# Nanobody design against a Bradyrhizobium phasin

The target is a phasin family protein from an unclassified Bradyrhizobium, possibly just one domain of it.

Target sequence: MAESKSSIQIPEQVKEMVEKAIEQAEQGVYRLIEAADKLASVVPNPTTDFSKKLLSMGAQNMNAAFDHARNLLRCSDLQEAANLQAQFLNAQFETASRQLKELYDTPGSDVETSKKSIEIK

Starting nanobody (both chains are numbered sequentially, without an antibody scheme): DVQLQASGGGSVQAGGSLRLSCVASQNISDFFEVGWYRQVPGSQRERVALIYRDSIDYAGSVEGRFTISRDNAKNSIYLQMNNLKPEDSAVYYCRAIVGGIYWGQGTQVTVSS

The structures and binding outcomes here are all computed, with no affinity measurements behind them.

## 1. Val98Glu

Val98Glu is predicted to impair binding relative to the starting design. The binder's Val98, in CDR3, only grazes target Glu34, and the mutant cannot be placed on the target with confidence. A new carboxylate beside an acidic residue may be repelled, though no reliable structure shows this.

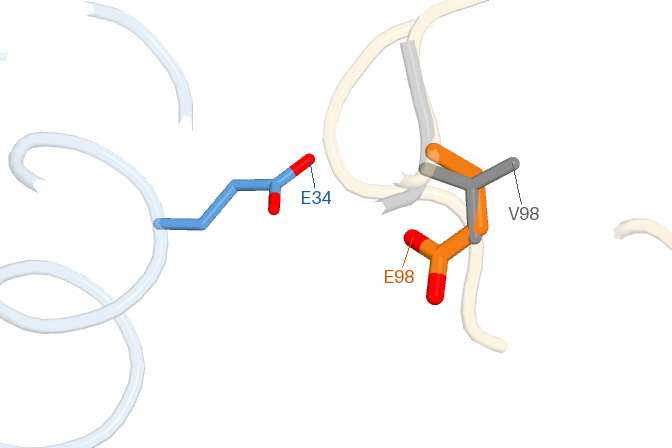
Val98Glu near target Glu34, with the old side chain in gray, the new one in orange and the target in blue. These views use one predicted model apiece and draw its polar contacts as dashes; the text counts only contacts that most of the models share.

## 2. Glu33Asp/Tyr52Lys/Val98Leu

The mutant Glu33Asp/Tyr52Lys/Val98Leu is predicted to impair binding. In the starting binder, Glu33 in CDR1 has no stable partner, Val98 is peripheral, and Tyr52 in CDR2 rests against target Ser56 and Ala59. The mutant's placement is uncertain. Exchanging the aromatic ring for a flexible, charged lysine is a plausible cause, but the three mutations cannot be separated.

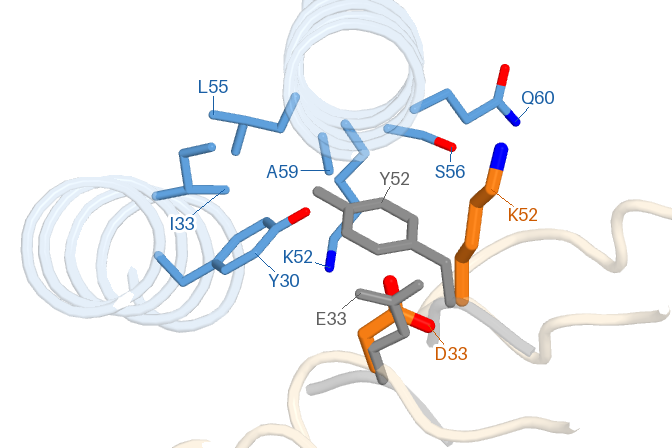
Tyr52Lys and Glu33Asp laid onto the earlier design's pose, with target residues including Tyr30, Ser56, Ala59 and Gln60.

## 3. Ile97Tyr

Ile97Tyr is expected to impair binding. The binder's Ile97, in CDR3, lies against the ring of target Tyr30, and tyrosine in its place yields no dependable complex. The site may suit a compact aliphatic side chain and lack room for a second ring.

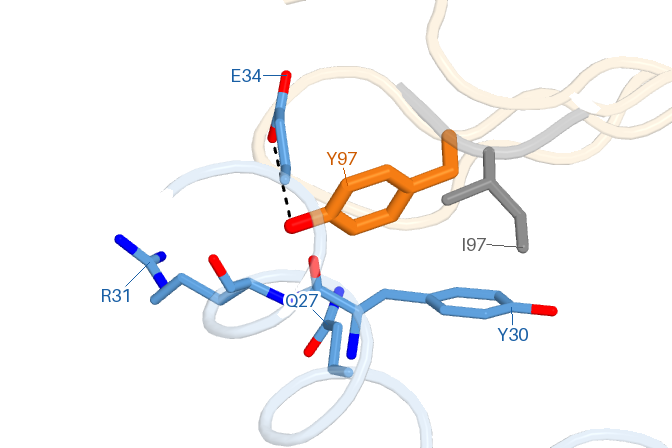
Ile97Tyr with target Gln27, Tyr30, Arg31 and Glu34.

## 4. Phe32Leu/Glu33Asp/Gly99Tyr

Together, Phe32Leu/Glu33Asp/Gly99Tyr are predicted to impair binding. The binder's Phe32, in CDR1, spans target Ile33, Glu34, Asp37 and Ala59, while the backbone of its Gly99, in CDR3, hydrogen-bonds to target Glu34. The mutant has no well-defined position on the target. Leucine may cover too little of the phenylalanine's patch, or tyrosine may crowd the loop, and a contribution from the shorter acid at 33 cannot be excluded.

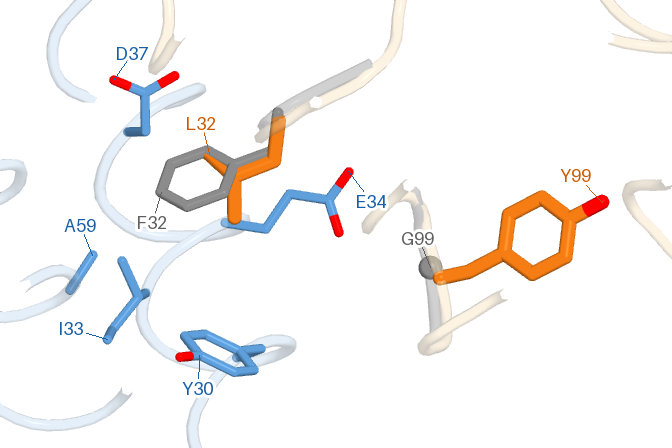
Phe32Leu and Gly99Tyr laid onto the earlier design's pose, with target Tyr30, Ile33, Glu34, Asp37 and Ala59.

## 5. Phe32His/Ser55Met/Gly99Ser

Phe32His/Ser55Met/Gly99Ser is predicted to impair binding. It alters the binder's Phe32 and Gly99 again, along with Ser55 in CDR2, which just brushes target Ser56. No trustworthy complex emerges. Histidine is smaller and more polar than phenylalanine, and even serine restricts a backbone more than glycine does. Either could matter, and the effect of the methionine alone is unknown.

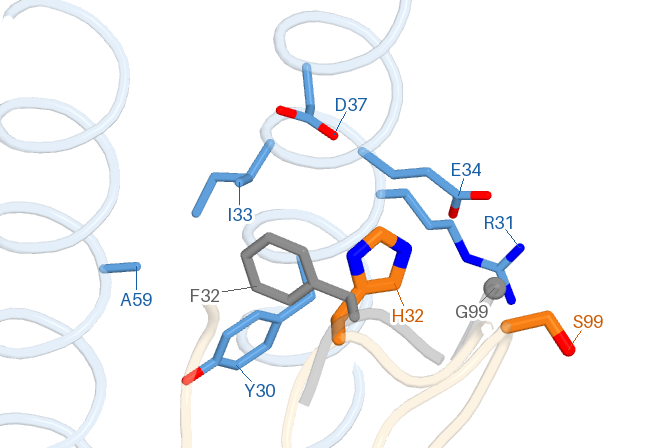
Phe32His and Gly99Ser with target residues including Ile33, Glu34, Asp37 and Ala59.

## 6. Ser55Leu

Ser55Leu is predicted to improve binding greatly, and the mutant replaces the starting nanobody as the best design so far. Where serine hardly reached target Ser56, leucine lies across Ser56, Met57 and Gln60. A branched hydrophobic side chain can bury the methionine and the nonpolar parts of its neighbors on the helix, which probably explains the gain.

Elsewhere, the binder's Asp57 adds a hydrogen bond to target Gln60, and its framework Tyr37 settles against target Asp67. The binder's Arg53 also comes near target Lys52, a like-charge pairing that is evidently tolerated.

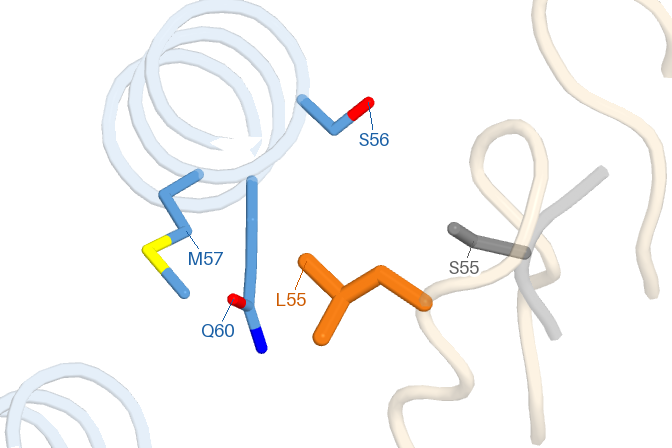
Ser55Leu with target Ser56, Met57 and Gln60.

## 7. Val98Arg

Made on the Leu55 design, Val98Arg is predicted to impair binding. Arginine might seem a natural partner for target Glu34, which the valine skims, but it ends up near the positive charge of target Lys38. The salt bridge from binder Glu63 to target Arg98 is lost, as is a backbone hydrogen bond between binder Ile101 and target Gln27. Repulsion may contribute in this particular arrangement.

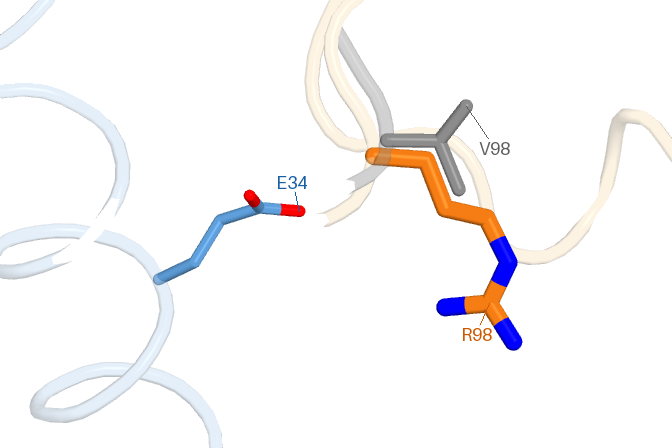
Val98Arg with target Glu34.

## 8. Leu55Ser/Val98Ile/Gly99Asn

Leu55Ser/Val98Ile/Gly99Asn is predicted to impair binding severely, and its placement is unresolved. Returning to serine removes the binder's cover over target Met57 and Gln60. Given mutant 6, that probably accounts for much of the loss. The two CDR3 mutations beside target Glu34 may add to it, since one replaces the glycine whose backbone bonds to that residue.

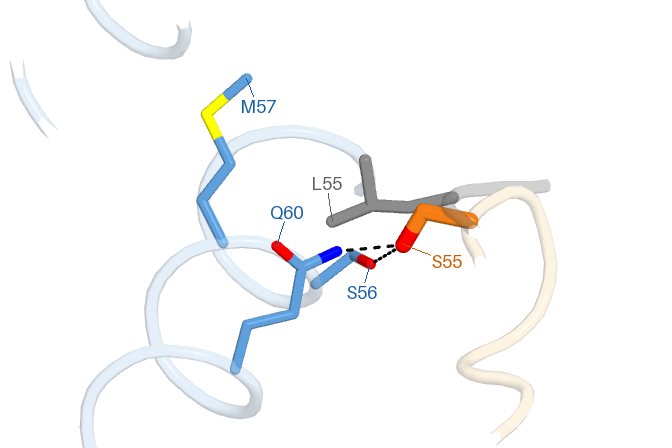
Leu55Ser with target Ser56, Met57 and Gln60.

## 9. Tyr52Asp

With Tyr52Asp, the prediction is for sharply impaired binding. The binder's Tyr52 covers target Ser56, Ala59 and Gln60, whereas aspartate offers only a hydrogen bond to Ser56. The binder's Tyr37 also loses its hydrogen bond and packing with target Asp67, and its Leu55 comes away from target Gln60. The ring therefore appears both to bury surface and to seat other binder residues on the helix.

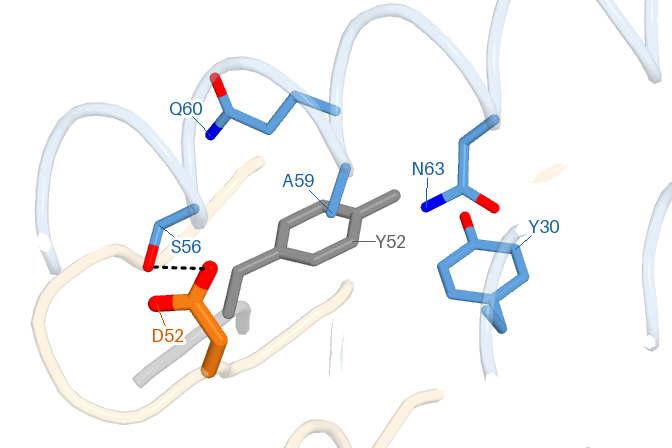
Tyr52Asp with target Tyr30, Ser56, Ala59, Gln60 and Asn63.

## 10. Tyr52Gln/Arg53His/Asp57Met

Tyr52Gln/Arg53His/Asp57Met is predicted to impair binding heavily. These CDR2 mutations remove the binder's Tyr52 ring, the arginine that forms a salt bridge with target Asp37, and the aspartate that hydrogen-bonds to target Gln60. The resulting complex is too uncertain to interpret. Histidine should ease the like-charge pairing with target Lys52, but any such relief is outweighed.

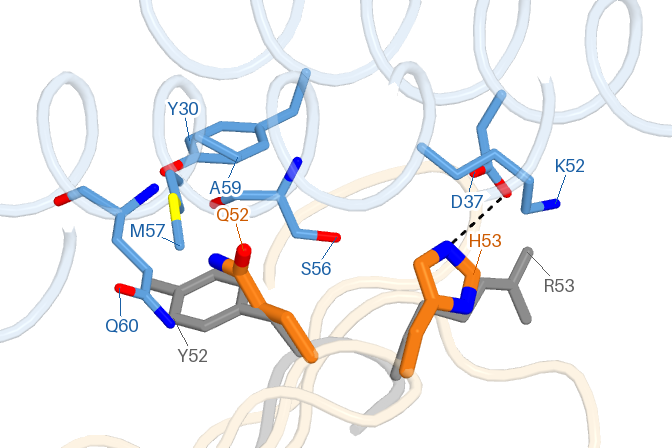
Tyr52Gln and Arg53His with target residues including Asp37, Lys52, Ser56, Ala59 and Gln60.

## 11. Asp57Lys

On its own, Asp57Lys is predicted to impair binding greatly. The binder's Asp57 sits against target Gln60 and hydrogen-bonds to it, while the lysine mutant finds no convincing placement. A carboxylate can accept a hydrogen bond from the glutamine amide and a lysine amine cannot, so the site seems to prefer an acceptor or a negative charge.

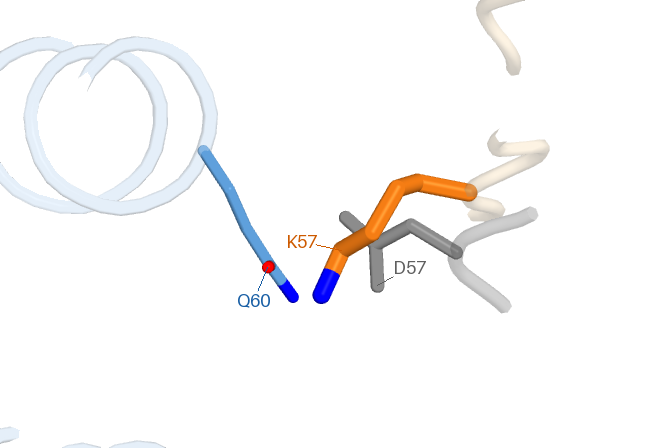
Asp57Lys with target Gln60.

## 12. Tyr52Leu/Arg53Tyr/Leu55Phe

Tyr52Leu/Arg53Tyr/Leu55Phe is expected to impair binding by a wide margin. The binder gives up its salt bridge to target Asp37 and changes the shape of both side chains covering target Ser56 and Gln60. No reliable arrangement is found. Hydrophobic bulk alone does not seem enough for CDR2, although no single mutation can be blamed.

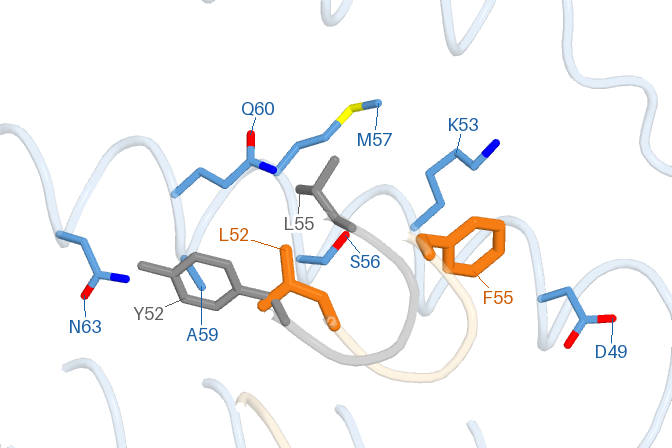
Tyr52Leu and Leu55Phe with target residues including Ser56, Met57, Ala59 and Gln60.

## 13. Glu33Gln

Glu33Gln is predicted to improve binding and joins Leu55 in the best design so far. The binder's glutamate had no consistent partner, and glutamine makes only glancing contact with target Asn63. The backbone hydrogen bond between binder Ile101 and target Gln27 is lost, so the contacts do not explain the gain. One possibility is that a neutral amide costs less to bury than an unpaired charge.

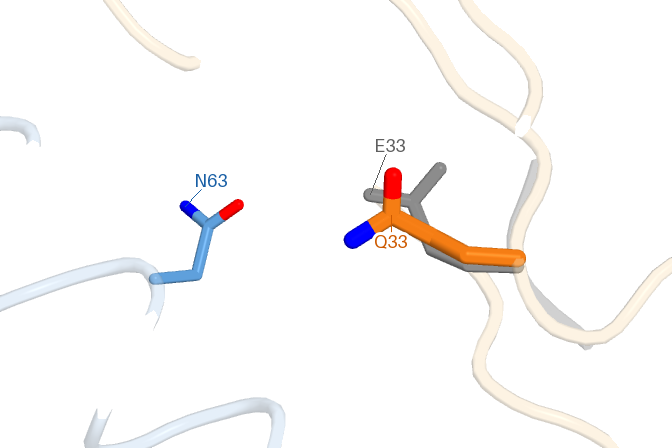
Glu33Gln with target Asn63.

## 14. Tyr52Val

Tyr52Val is predicted to impair binding substantially. The binder's Tyr52 lies over target Ser56, Ala59 and Gln60 and has a backbone hydrogen bond with Ser56. Valine keeps only the packing against Ser56.

The binder's Tyr37 loses its hold on target Asn63 and Asp67. New contacts, a salt bridge from binder Arg47 to target Asp67 and packing of binder Leu50 against target Asn63, do not compensate. Since a small nonpolar residue fares poorly just as a small acidic one does, the size and reach of tyrosine probably matter.

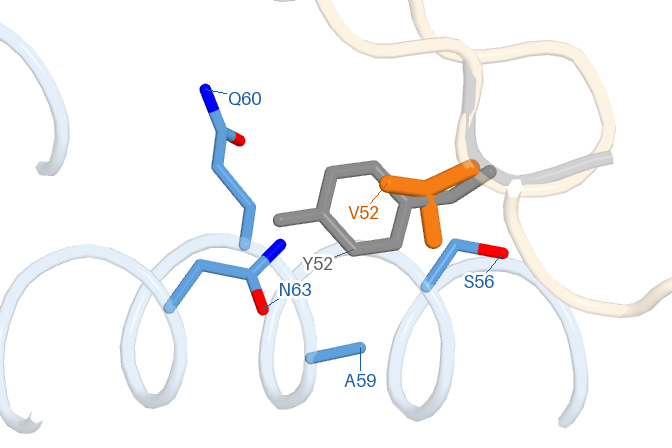
Tyr52Val with target Ser56, Ala59, Gln60 and Asn63.

## 15. Leu50Met/Ile97Val/Val98Arg

Leu50Met/Ile97Val/Val98Arg is predicted to improve binding, and all three mutations enter the best design so far. Their own contacts change little. The binder's Met50, in CDR2, grazes target Asn63 as leucine did, its Val97 still meets target Tyr30, and its Arg98 only skims target Glu34.

The additions are in CDR1, where binder Phe32 extends to target Leu55 and Ser56, and binder Gln33 comes to rest on target Tyr30. The combination may let that loop sit closer, but no one mutation can be credited. Val98Arg was unfavorable alone in mutant 7. Here it shows no close approach to target Lys38, so its effect may depend on its neighbors, or it may simply be offset by them.

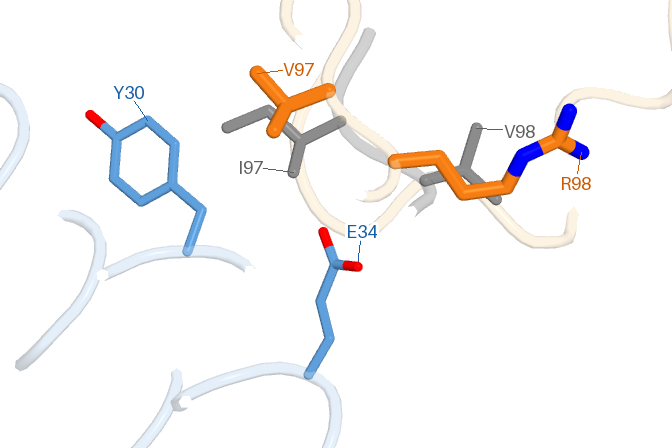
Ile97Val and Val98Arg with target Tyr30 and Glu34.

## 16. Tyr52Asp

In this new background, Tyr52Asp is again predicted to impair binding severely. The binder's tyrosine now stretches across target Ser56, Ala59, Gln60 and Asn63, with hydrogen bonds to Ser56 and Asn63. Aspartate packs and bonds with Ser56 alone.

The binder's Phe32 leaves target Leu55 and Ser56, and its Tyr37 loses the hydrogen bond to target Asp67. Binder Phe32 and Gln33 make new contacts with target Tyr30, and the backbone of binder Gly99 bonds to target Arg31, but these do not make up the difference. Tyr52 again appears to hold the wider interface in place.

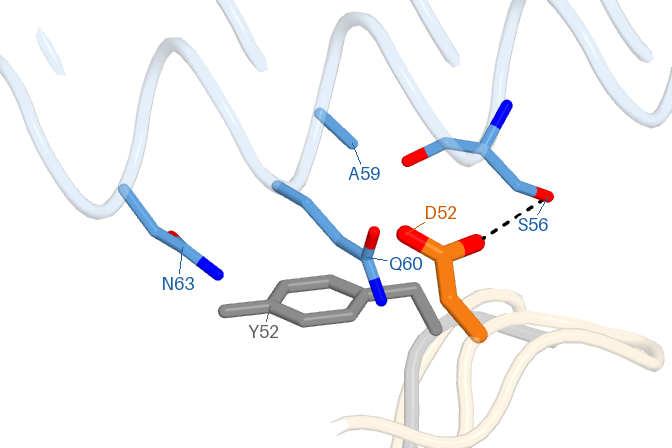
Tyr52Asp with target Ser56, Ala59, Gln60 and Asn63.

## 17. Gln33Trp

A large impairment of binding is predicted for Gln33Trp. Tryptophan keeps the glutamine's contact with target Tyr30 and adds Ala59, but the binder moves on the target. Its Phe32 loses target Ile33, Asp37 and Leu55 and meets Arg31 instead, while its framework Gln44 picks up target Asn71. The indole probably acts as a wedge, gaining local contact at the expense of the phenylalanine next door.

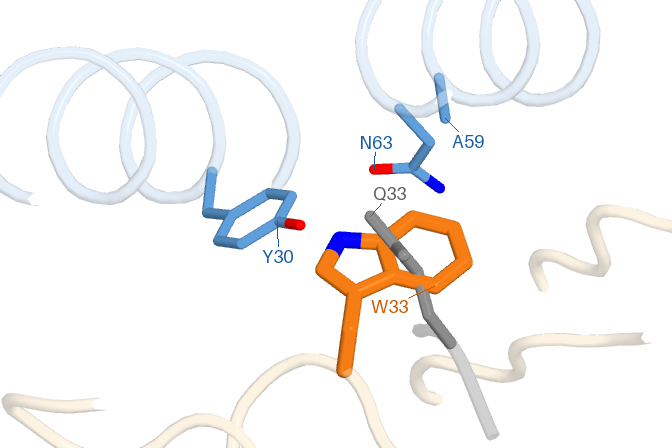
Gln33Trp with target Tyr30, Ala59 and Asn63.

## 18. Asp57Glu

Asp57Glu is predicted to leave binding essentially unchanged, so the best design so far keeps aspartate. The binder's glutamate touches and hydrogen-bonds to target Gln60 just as the shorter acid does. Set beside Asp57Lys, this suggests that the carboxylate matters more than its exact reach.

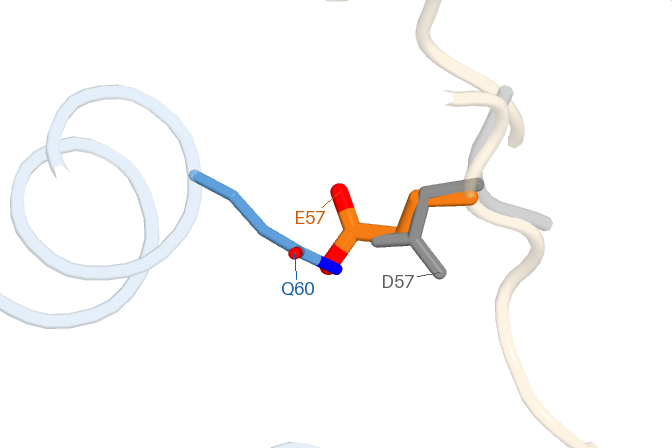
Asp57Glu with target Gln60.

## The resulting design

The best design overall is mutant 15, which differs from the start by Glu33Gln/Leu50Met/Ser55Leu/Ile97Val/Val98Arg. It is predicted to bind far better than the starting nanobody, and its interface is modelled with confidence.

Final sequence: DVQLQASGGGSVQAGGSLRLSCVASQNISDFFQVGWYRQVPGSQRERVAMIYRDLIDYAGSVEGRFTISRDNAKNSIYLQMNNLKPEDSAVYYCRAVRGGIYWGQGTQVTVSS

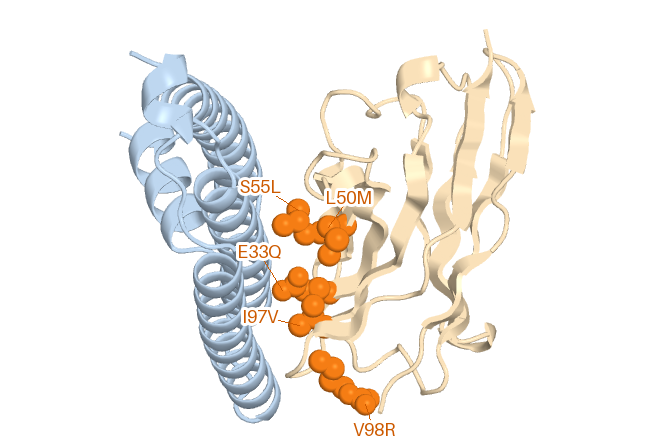
The whole final complex, with the target in pale blue, the binder in pale orange and the side chains that differ from the start as orange spheres.

## What this target wants from a binder

The predictions favor a binder that covers two helical stretches of the target, roughly Glu26 to Asp37 and Leu55 to Asp67. In CDR2, they favor tyrosine at 52 along target Ser56 to Asn63, leucine at 55 over target Met57, and either acid at 57 facing target Gln60. In CDR1, Phe32 bridges the two stretches, and neutral Gln33 fits beside target Tyr30. In CDR3, the preference is for a compact aliphatic residue at 97 against that same tyrosine.

Polar contacts surround this core. The binder's Arg53, Arg95, Arg47 and Glu63 form salt bridges with target Asp37, Glu26, Asp67 and Arg98, respectively. Its Tyr37 hydrogen-bonds to target Asn63 and Asp67, and its Gly99 backbone to target Glu34. The case for keeping Phe32, Arg53 and Gly99 rests on their contacts and on combined mutants, and the other salt bridges and Tyr37 were never tested by mutation.

The predictions disfavor small side chains at binder position 52, lysine at 57, tryptophan or the original glutamate at 33, tyrosine at 97 and glutamate at 98. They support arginine at 98 only as part of the combination with Met50 and Val97, in the Gln33 background.